Biochemist: What surface does this minibinder cover on its target, a bacterial mobilisation domain-containing protein from Actinomycetes?

The target sequence is: MTNPEPRRARPVRKLISFSDSEWATVERRMSLAEASSFDEFARRTILDGEVKVRKIAFDPAPLGAELARIGNNINQIARQANTENVATLDEVKYTRQLVREIQALIEQAAKAAE

The 76-residue starting binder is: MTEAERLKARLDALFAELEAVLQGMKESIARAMREDPTPEAKARFERAMAQYGADMQRIAREILETYRRLFREMAR

Folding the sequences together gives this model.
């Protein structure tokens, strides 16, 4: 009567290839972590690592296009109002500032999504 | 109150509404950039942006129409 062979504790295998520069980076990180084997270092890093999802959940390009259209409308209002009412001009200036601030946020979001 | 005065008051109200929508949009974008992008956060952001977009388009249209009426009124 014979016992069956024990199953391997980790039967799933995947192959990963690195460029020379990528491998140099891996070796540096293993040295910093005082890792004794690549297999254990890689397993711990992947299992304990954070799964990075895109930093933002929206496409900034359509939003930027809509803001550009609103900005053009505001500019048309500003040109018509310049000769007639100083108080309306102040409100247009503040509105333009808010549009610029939103455009800057959208540009930041686009960089973060790269 | 003259028609011109009423149209100017309406312009003031429309600009205040536009500024409130733009401020809310700015805050929502800033929040979305710092929150975890879960499916729930994505859905919430997309609904908010659709509403802000619709509001901004409506308000901008009303401002331009109100200004055009004011210009006609002042040219009389």
């Amino acid at each position: 009567m014979t016992n069956p062979e024990p199953r391997r504790a980790r039967p799933v295998r995947k192959l990963i290839s690195f460029s020379d520069s990528e491998w140099a980076t891996v070796e540096r990180r293993m040295s910093l972590a005082e890792a004794s084997s690549f297999d254990e270092f890689a397993r711990r890093t992947i299992l304990d690592g954070e799964v990075k999802v895109r930093k933002i959940a929206f496409d900034p390009a359509p939003l930027g296009a809509e803001l550009a259209r609103i900005g053009n409308n505001i500019n048309q209002i500003a040109r018509q109002a310049n000769t007639e009412n100083v108080a309306t001009l102040d409100e247009v200036k503040y509105t333009r500032q808010l549009v610029r601030e939103i455009q800057a946020l959208i540009e930041q979001a686009a960089k973060a999504a790269e | 109150m003259t028609e011109a005065e009423r149209l100017k008051a309406r312009l003031d109200a429309l600009f205040a509404e536009l500024e409130a929508v733009l401020q809310g949009m700015k805050e929502s974008i800033a929040r979305a950039m710092r929150e975890d992008p879960t499916p729930e956060a994505k859905a919430r952001f997309e609904r908010a942006m659709a509403q802000y977009g619709a509001d901004m388009q409506r308000i901008a249209r009303e401002i331009l129409e109100t200004y055009r009426r004011l210009f006609r009124e002042m040219a009389r």

Structural biologist: It covers a mostly helical surface, where leucines, isoleucines and valines lie among polar and charged side chains, along with some adjoining loops. Both binder helices lie against it. Every structure we discuss is a computed model, and every outcome is a prediction from those models rather than a measurement. Each variant is compared with the parent, meaning the best design up to that point.

Biochemist: What does Y67->Q do in the binder's second helix?

Structural biologist: It is predicted to strengthen binding greatly. Tyrosine rests against target Q80 and A81. Glutamine keeps the A81 contact, reaches target V86 and hydrogen bonds to the backbone of target I77. Nearby, binder L64 gains a backbone hydrogen bond with target Q80, although binder Q57 loses its bond to target E66. A slim amide that can pair with the backbone seems to suit this spot better than a bulky ring. This variant becomes the parent.

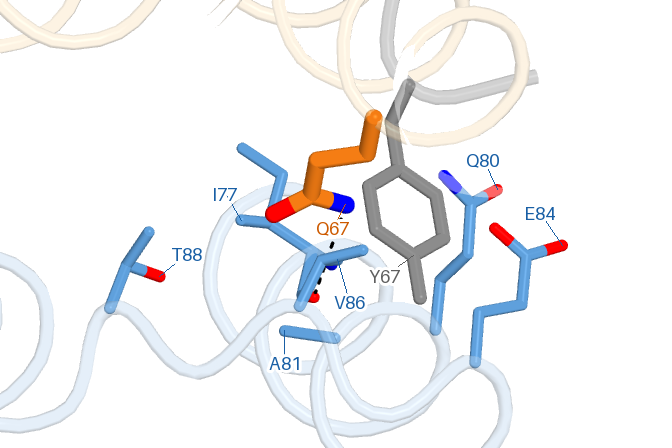
Binder swap Y67->Q, with the old side chain gray, the new one orange, and target residues including I77, A81 and V86 blue. Here and below, any dashes link polar atoms that lie close in one sampled model; only those that persist from model to model count as bonds in the text.

Biochemist: And Q67->F at the same position?

Structural biologist: That ranks far lower than the parent. The binder cannot be placed with confidence, so there are no new contacts to interpret. Phenylalanine's side chain cannot make the hydrogen bond to target I77, which may be part of the cost.

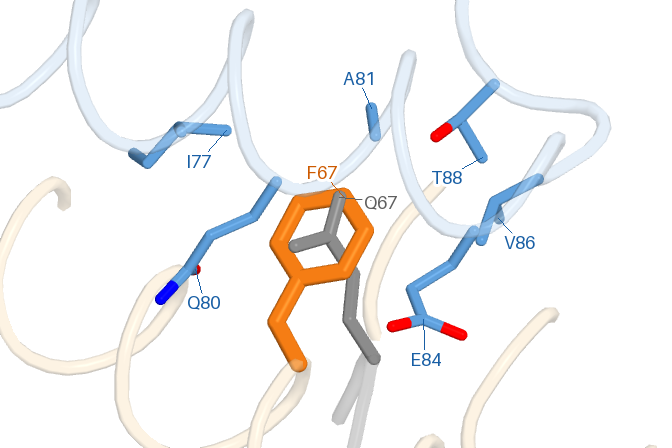
Binder swap Q67->F near target I77, Q80, A81 and V86.

Biochemist: In the first helix, what about L22->D?

Structural biologist: Predicted binding weakens sharply. Leucine sits against target L98, V99 and I102, whereas the aspartate variant has no reliable bound arrangement. Burying a carboxylate among those hydrophobic side chains would probably strip away its water and offer little in return.

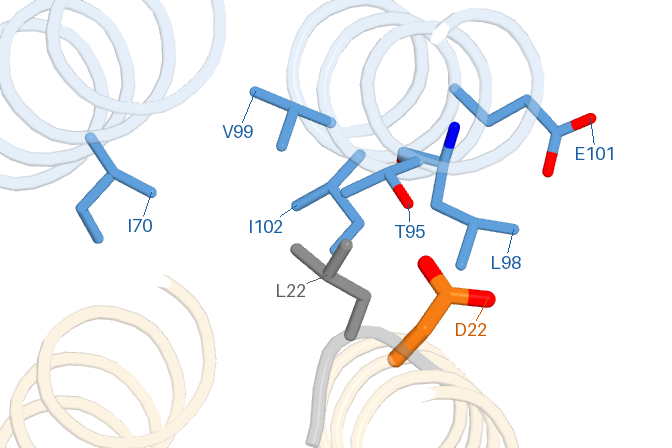
Binder swap L22->D beside target L98, V99 and I102.

Biochemist: How does M33->A fare, farther along that helix?

Structural biologist: It ranks about level with the parent. Methionine touches target F58, Q108 and A109, while alanine only grazes I56, F58 and A109. Binder I29 picks up a contact with target I106. Either that compensates or the long side chain contributes little, and the parent keeps methionine.

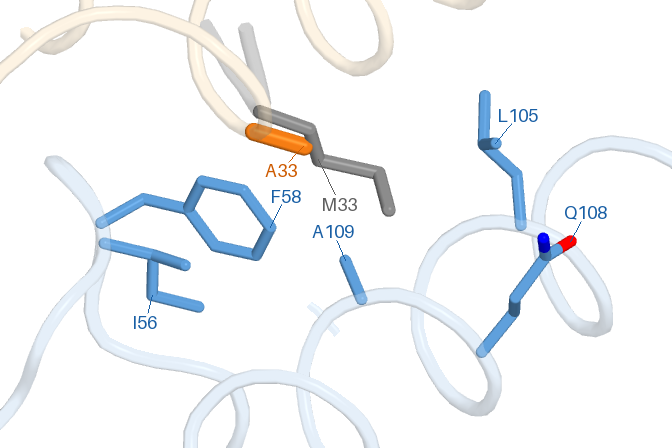
Binder swap M33->A with target I56, F58, Q108 and A109.

Biochemist: What happens with Q67->L?

Structural biologist: It is predicted to weaken binding greatly, and no trustworthy complex emerges. Leucine is close to glutamine in size but has no amide to offer the backbone of target I77. This suggests that being smaller than a ring is not enough here.

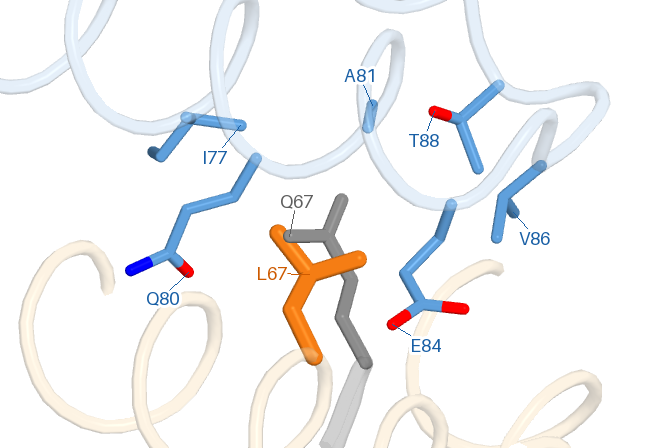
Binder swap Q67->L among target I77, A81, V86 and T88.

Biochemist: What about K26->M in the first helix?

Structural biologist: The variant ranks far lower. Lysine does two jobs: its charged tip forms a salt bridge with target E101, and its hydrocarbon stem lies along target I102 and L105. Methionine retains only the I102 contact, and binder F45 also loses touch with target L63. Losing the charge pair probably matters, though its effect cannot be separated from the lost packing.

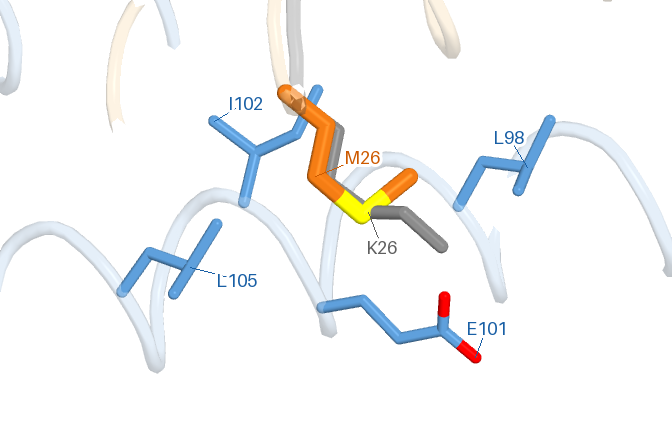
Binder swap K26->M next to target E101, I102 and L105.

Biochemist: How does L22->F compare with the parent?

Structural biologist: It ranks lower. Phenylalanine keeps leucine's partners, target L98, V99 and I102, and adds I70 and T95. Elsewhere, however, binder Q23 loses target L98 and binder M33 loses target F58. The ring may be accommodated at the expense of the fit along the rest of the helix, so extra local contacts need not mean a better design.

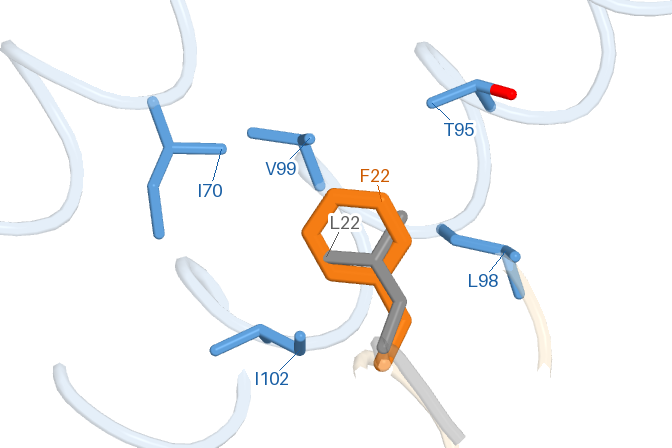
Binder swap L22->F with target I70, T95, L98, V99 and I102.

Biochemist: And R68->S in the second helix?

Structural biologist: Predicted binding is essentially unchanged. Arginine hydrogen bonds to target Q80, and so does serine. Neither length nor positive charge appears necessary here, and the parent stays as it is.

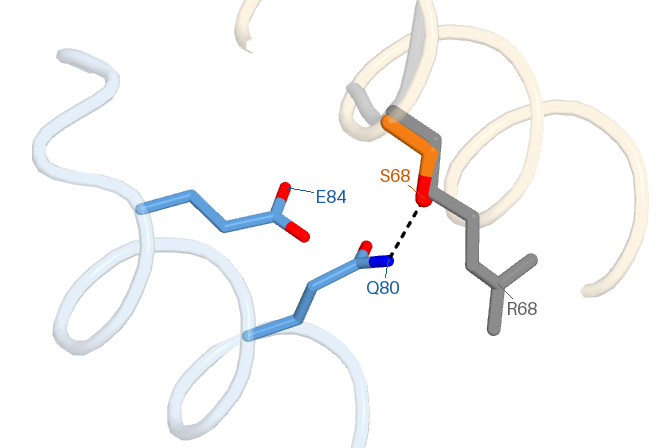
Binder swap R68->S beside target Q80 and E84.

Biochemist: Where does Q67->I rank?

Structural biologist: Far below the parent. Isoleucine nestles against target Q80, A81, E84 and V86, but the hydrogen bond to the I77 backbone is gone. Taken with tyrosine, phenylalanine and leucine, this suggests that packing alone cannot replace glutamine's well-placed polar group.

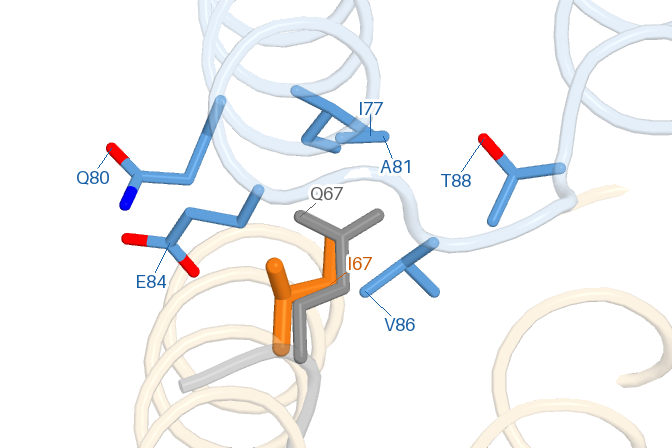
Binder swap Q67->I near target I77, Q80, A81, E84 and V86.

Biochemist: What does F45->Y do, early in the second helix?

Structural biologist: It is predicted to weaken binding. Phenylalanine spans target F58 in a loop and L63 in a helix, while tyrosine touches A57 and F58 and gives up L63. Contacts shift on the binder's first helix too, with M25 trading target I70 for L63, and M33 losing target F58. The added hydroxyl may sit poorly in this hydrophobic corner and displace the ring.

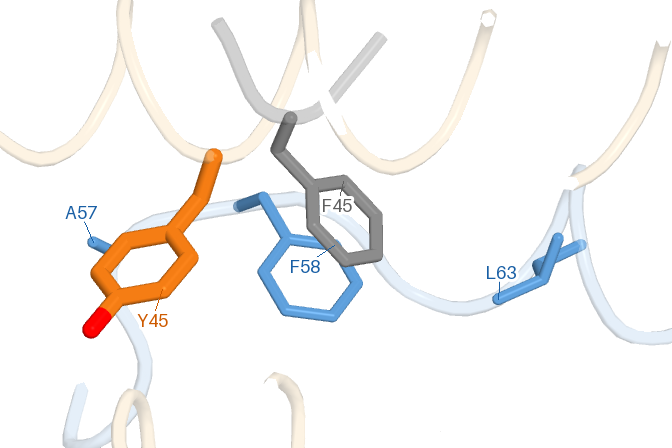
Binder swap F45->Y with target A57, F58 and L63.

Biochemist: What about reversing a charge with R68->E?

Structural biologist: The ranking hardly moves. The hydrogen bond to target Q80 disappears, and glutamate lies close to the similarly charged target E84. Those contacts would suggest a penalty, so they do not explain the result. The position seems tolerant, and arginine remains in the parent.

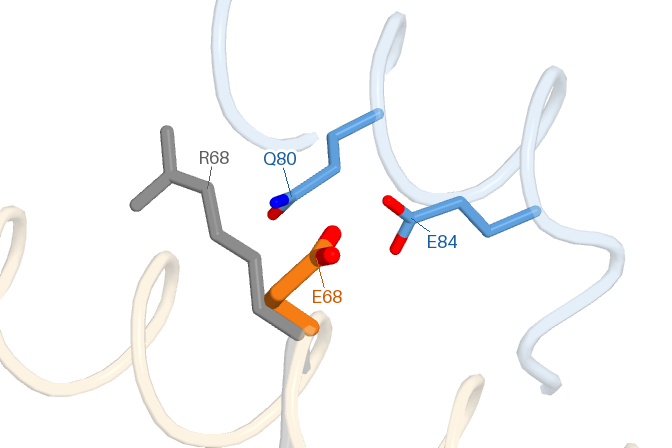
Binder swap R68->E next to target Q80 and E84.

Biochemist: How does L22->Y turn out?

Structural biologist: Binding is predicted to be much weaker. Where leucine meets target L98, V99 and I102, the tyrosine variant yields no dependable placement. Tyrosine brings both a large ring and a hydroxyl that needs a partner, plausibly a double burden on this patch.

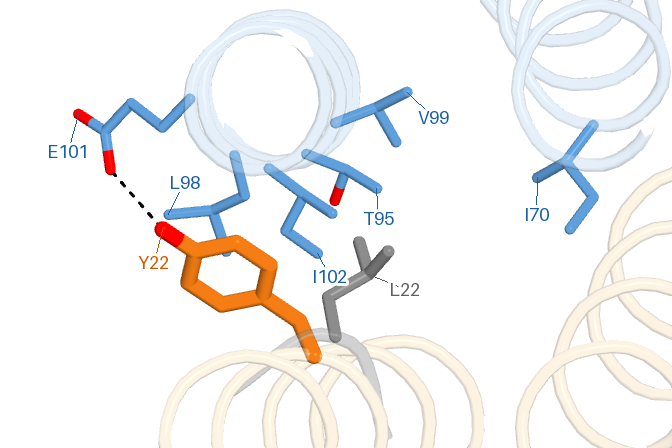
Binder swap L22->Y among target T95, L98, V99 and I102.

Biochemist: And F45->W?

Structural biologist: That variant ranks lower. Tryptophan touches target F58 and L63 just as phenylalanine does, so the contacts leave the drop unexplained. With tyrosine also ranking lower, one inference is that the site prefers the smaller, wholly nonpolar ring.

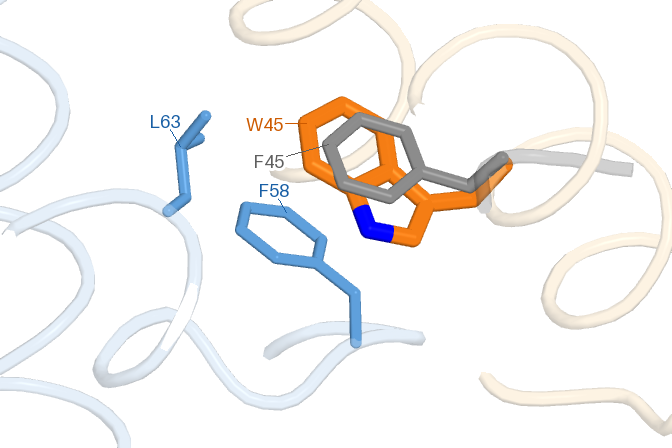
Binder swap F45->W beside target F58 and L63.

Biochemist: What is the prediction for L22->Q?

Structural biologist: It is expected to weaken binding. Glutamine keeps target L98 and hydrogen bonds to the backbone of T95, but lets go of V99 and I102. Binder Q23, M25 and I29 also lose their respective contacts with target L98, I70 and L105. Here a new hydrogen bond apparently does not repay the lost hydrophobic packing.

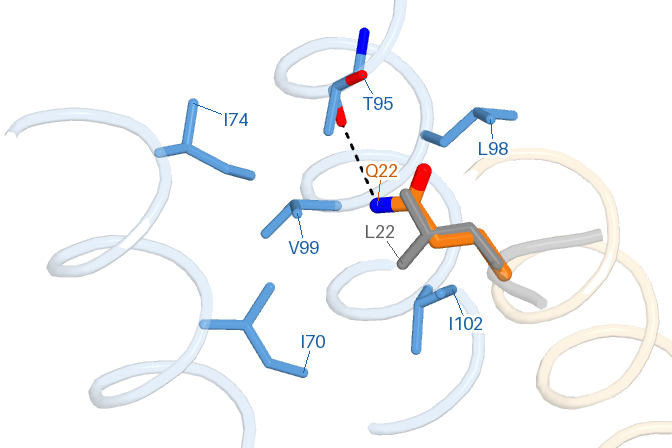
Binder swap L22->Q with target T95, L98, V99 and I102.

Biochemist: What does D36->F do in the loop between the binder's helices?

Structural biologist: It leaves the ranking about the same. Aspartate only brushes target A57, and phenylalanine finds no consistent partner. Binder K42 also loses its contact with target A57, at no evident cost. A hydrophobic ring presumably adds little without a surface to lie against, and the swap is not kept.

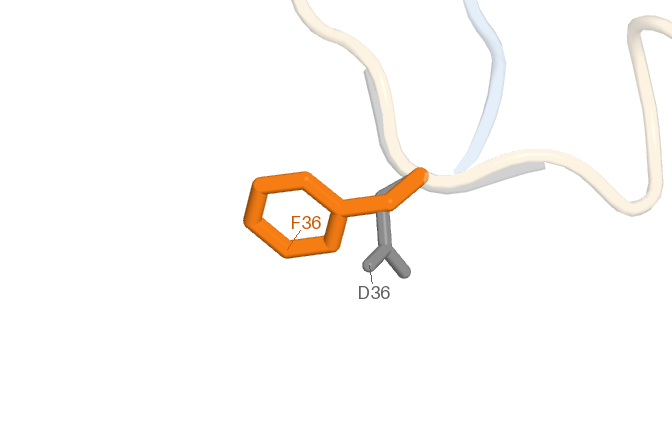
Binder swap D36->F, with no target residue near enough to be drawn.

Biochemist: How about F71->H, toward the end of the second helix?

Structural biologist: Predicted binding holds steady. Both rings lean on target E84, and histidine adds a hydrogen bond to its backbone. That bond may simply replace one that water would otherwise supply. The parent retains phenylalanine.

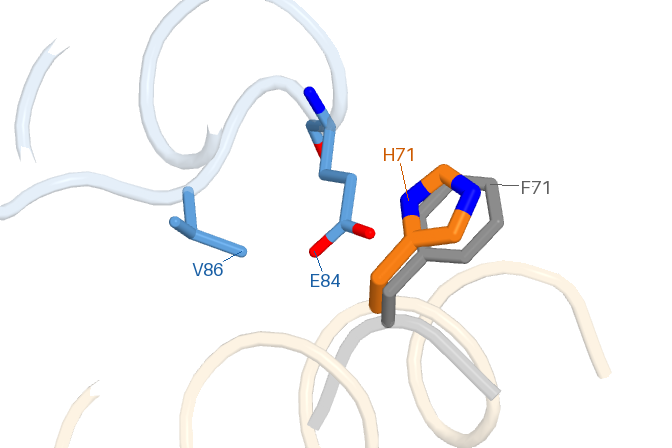
Binder swap F71->H near target E84 and V86.

Biochemist: What happens with L22->N?

Structural biologist: It ranks far lower, and the modelled complex is too uncertain to read. Asparagine is roughly leucine's size but polar, and so probably a poor partner for target L98, V99 and I102. Since it is neutral, charge alone is unlikely to account for aspartate's result.

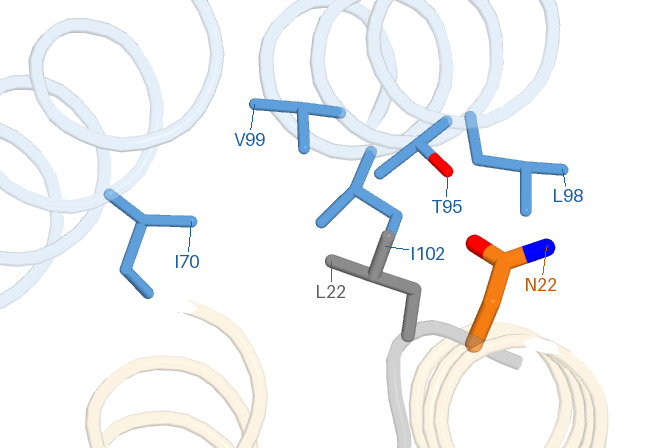
Binder swap L22->N beside target L98, V99 and I102.

Biochemist: And M56->N, midway along the second helix?

Structural biologist: This swap is predicted to strengthen binding. Methionine and asparagine both rest against target I70. The difference appears next door, where binder Q57 gains a hydrogen bond to target N73. The shorter side chain may let its neighbour settle into that bond, making the benefit indirect. The variant becomes the parent.

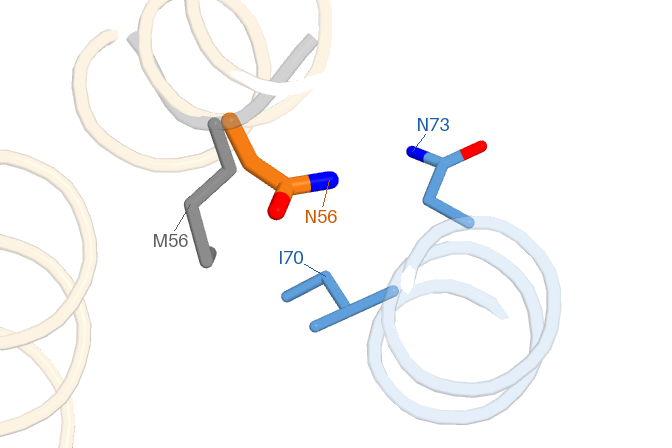
Binder swap M56->N with target I70 and N73.

Biochemist: Which design ranks highest overall?

Structural biologist: The one carrying Y67->Q/M56->N. It ranks far higher than the starting binder, and its interface is predicted with confidence. In that complex, binder Q67 also hydrogen bonds to target T88.

Its sequence is: MTEAERLKARLDALFAELEAVLQGMKESIARAMREDPTPEAKARFERAMAQYGADNQRIAREILETQRRLFREMAR

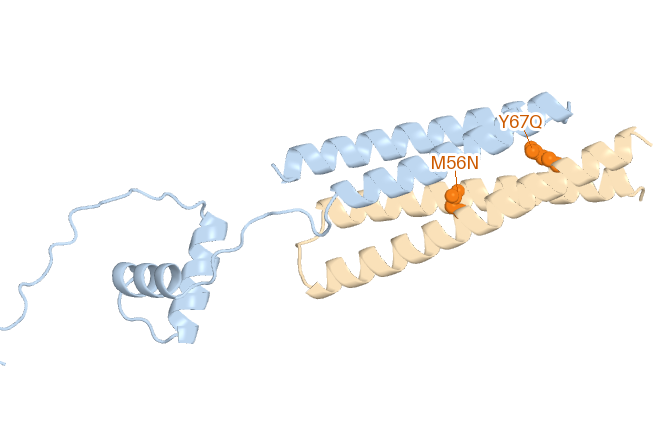
The whole final complex, with the target pale blue, the binder pale orange and the side chains from Y67->Q/M56->N as orange spheres.

Biochemist: So what does this target want from a binder?

Structural biologist: The predictions favor closely fitted hydrophobic packing together with a few well-placed polar groups. On the binder's first helix, that means leucine at 22 against the patch around target L98 and I102, and lysine at 26 paired with target E101. On the second, it means phenylalanine at 45 against target F58 and L63, asparagine over methionine at 56 beside target I70, and glutamine at 67 reaching the backbone of target I77. Binder positions 33, 36, 68 and 71 tolerate the swaps examined, without gaining from them.

The predictions argue against polar or aromatic replacements at binder position 22, methionine in place of the charge at 26, larger rings at 45, and aromatic or purely hydrophobic side chains at 67. An extra contact or hydrogen bond appears worthwhile only when it suits the local surface and preserves the packing around it.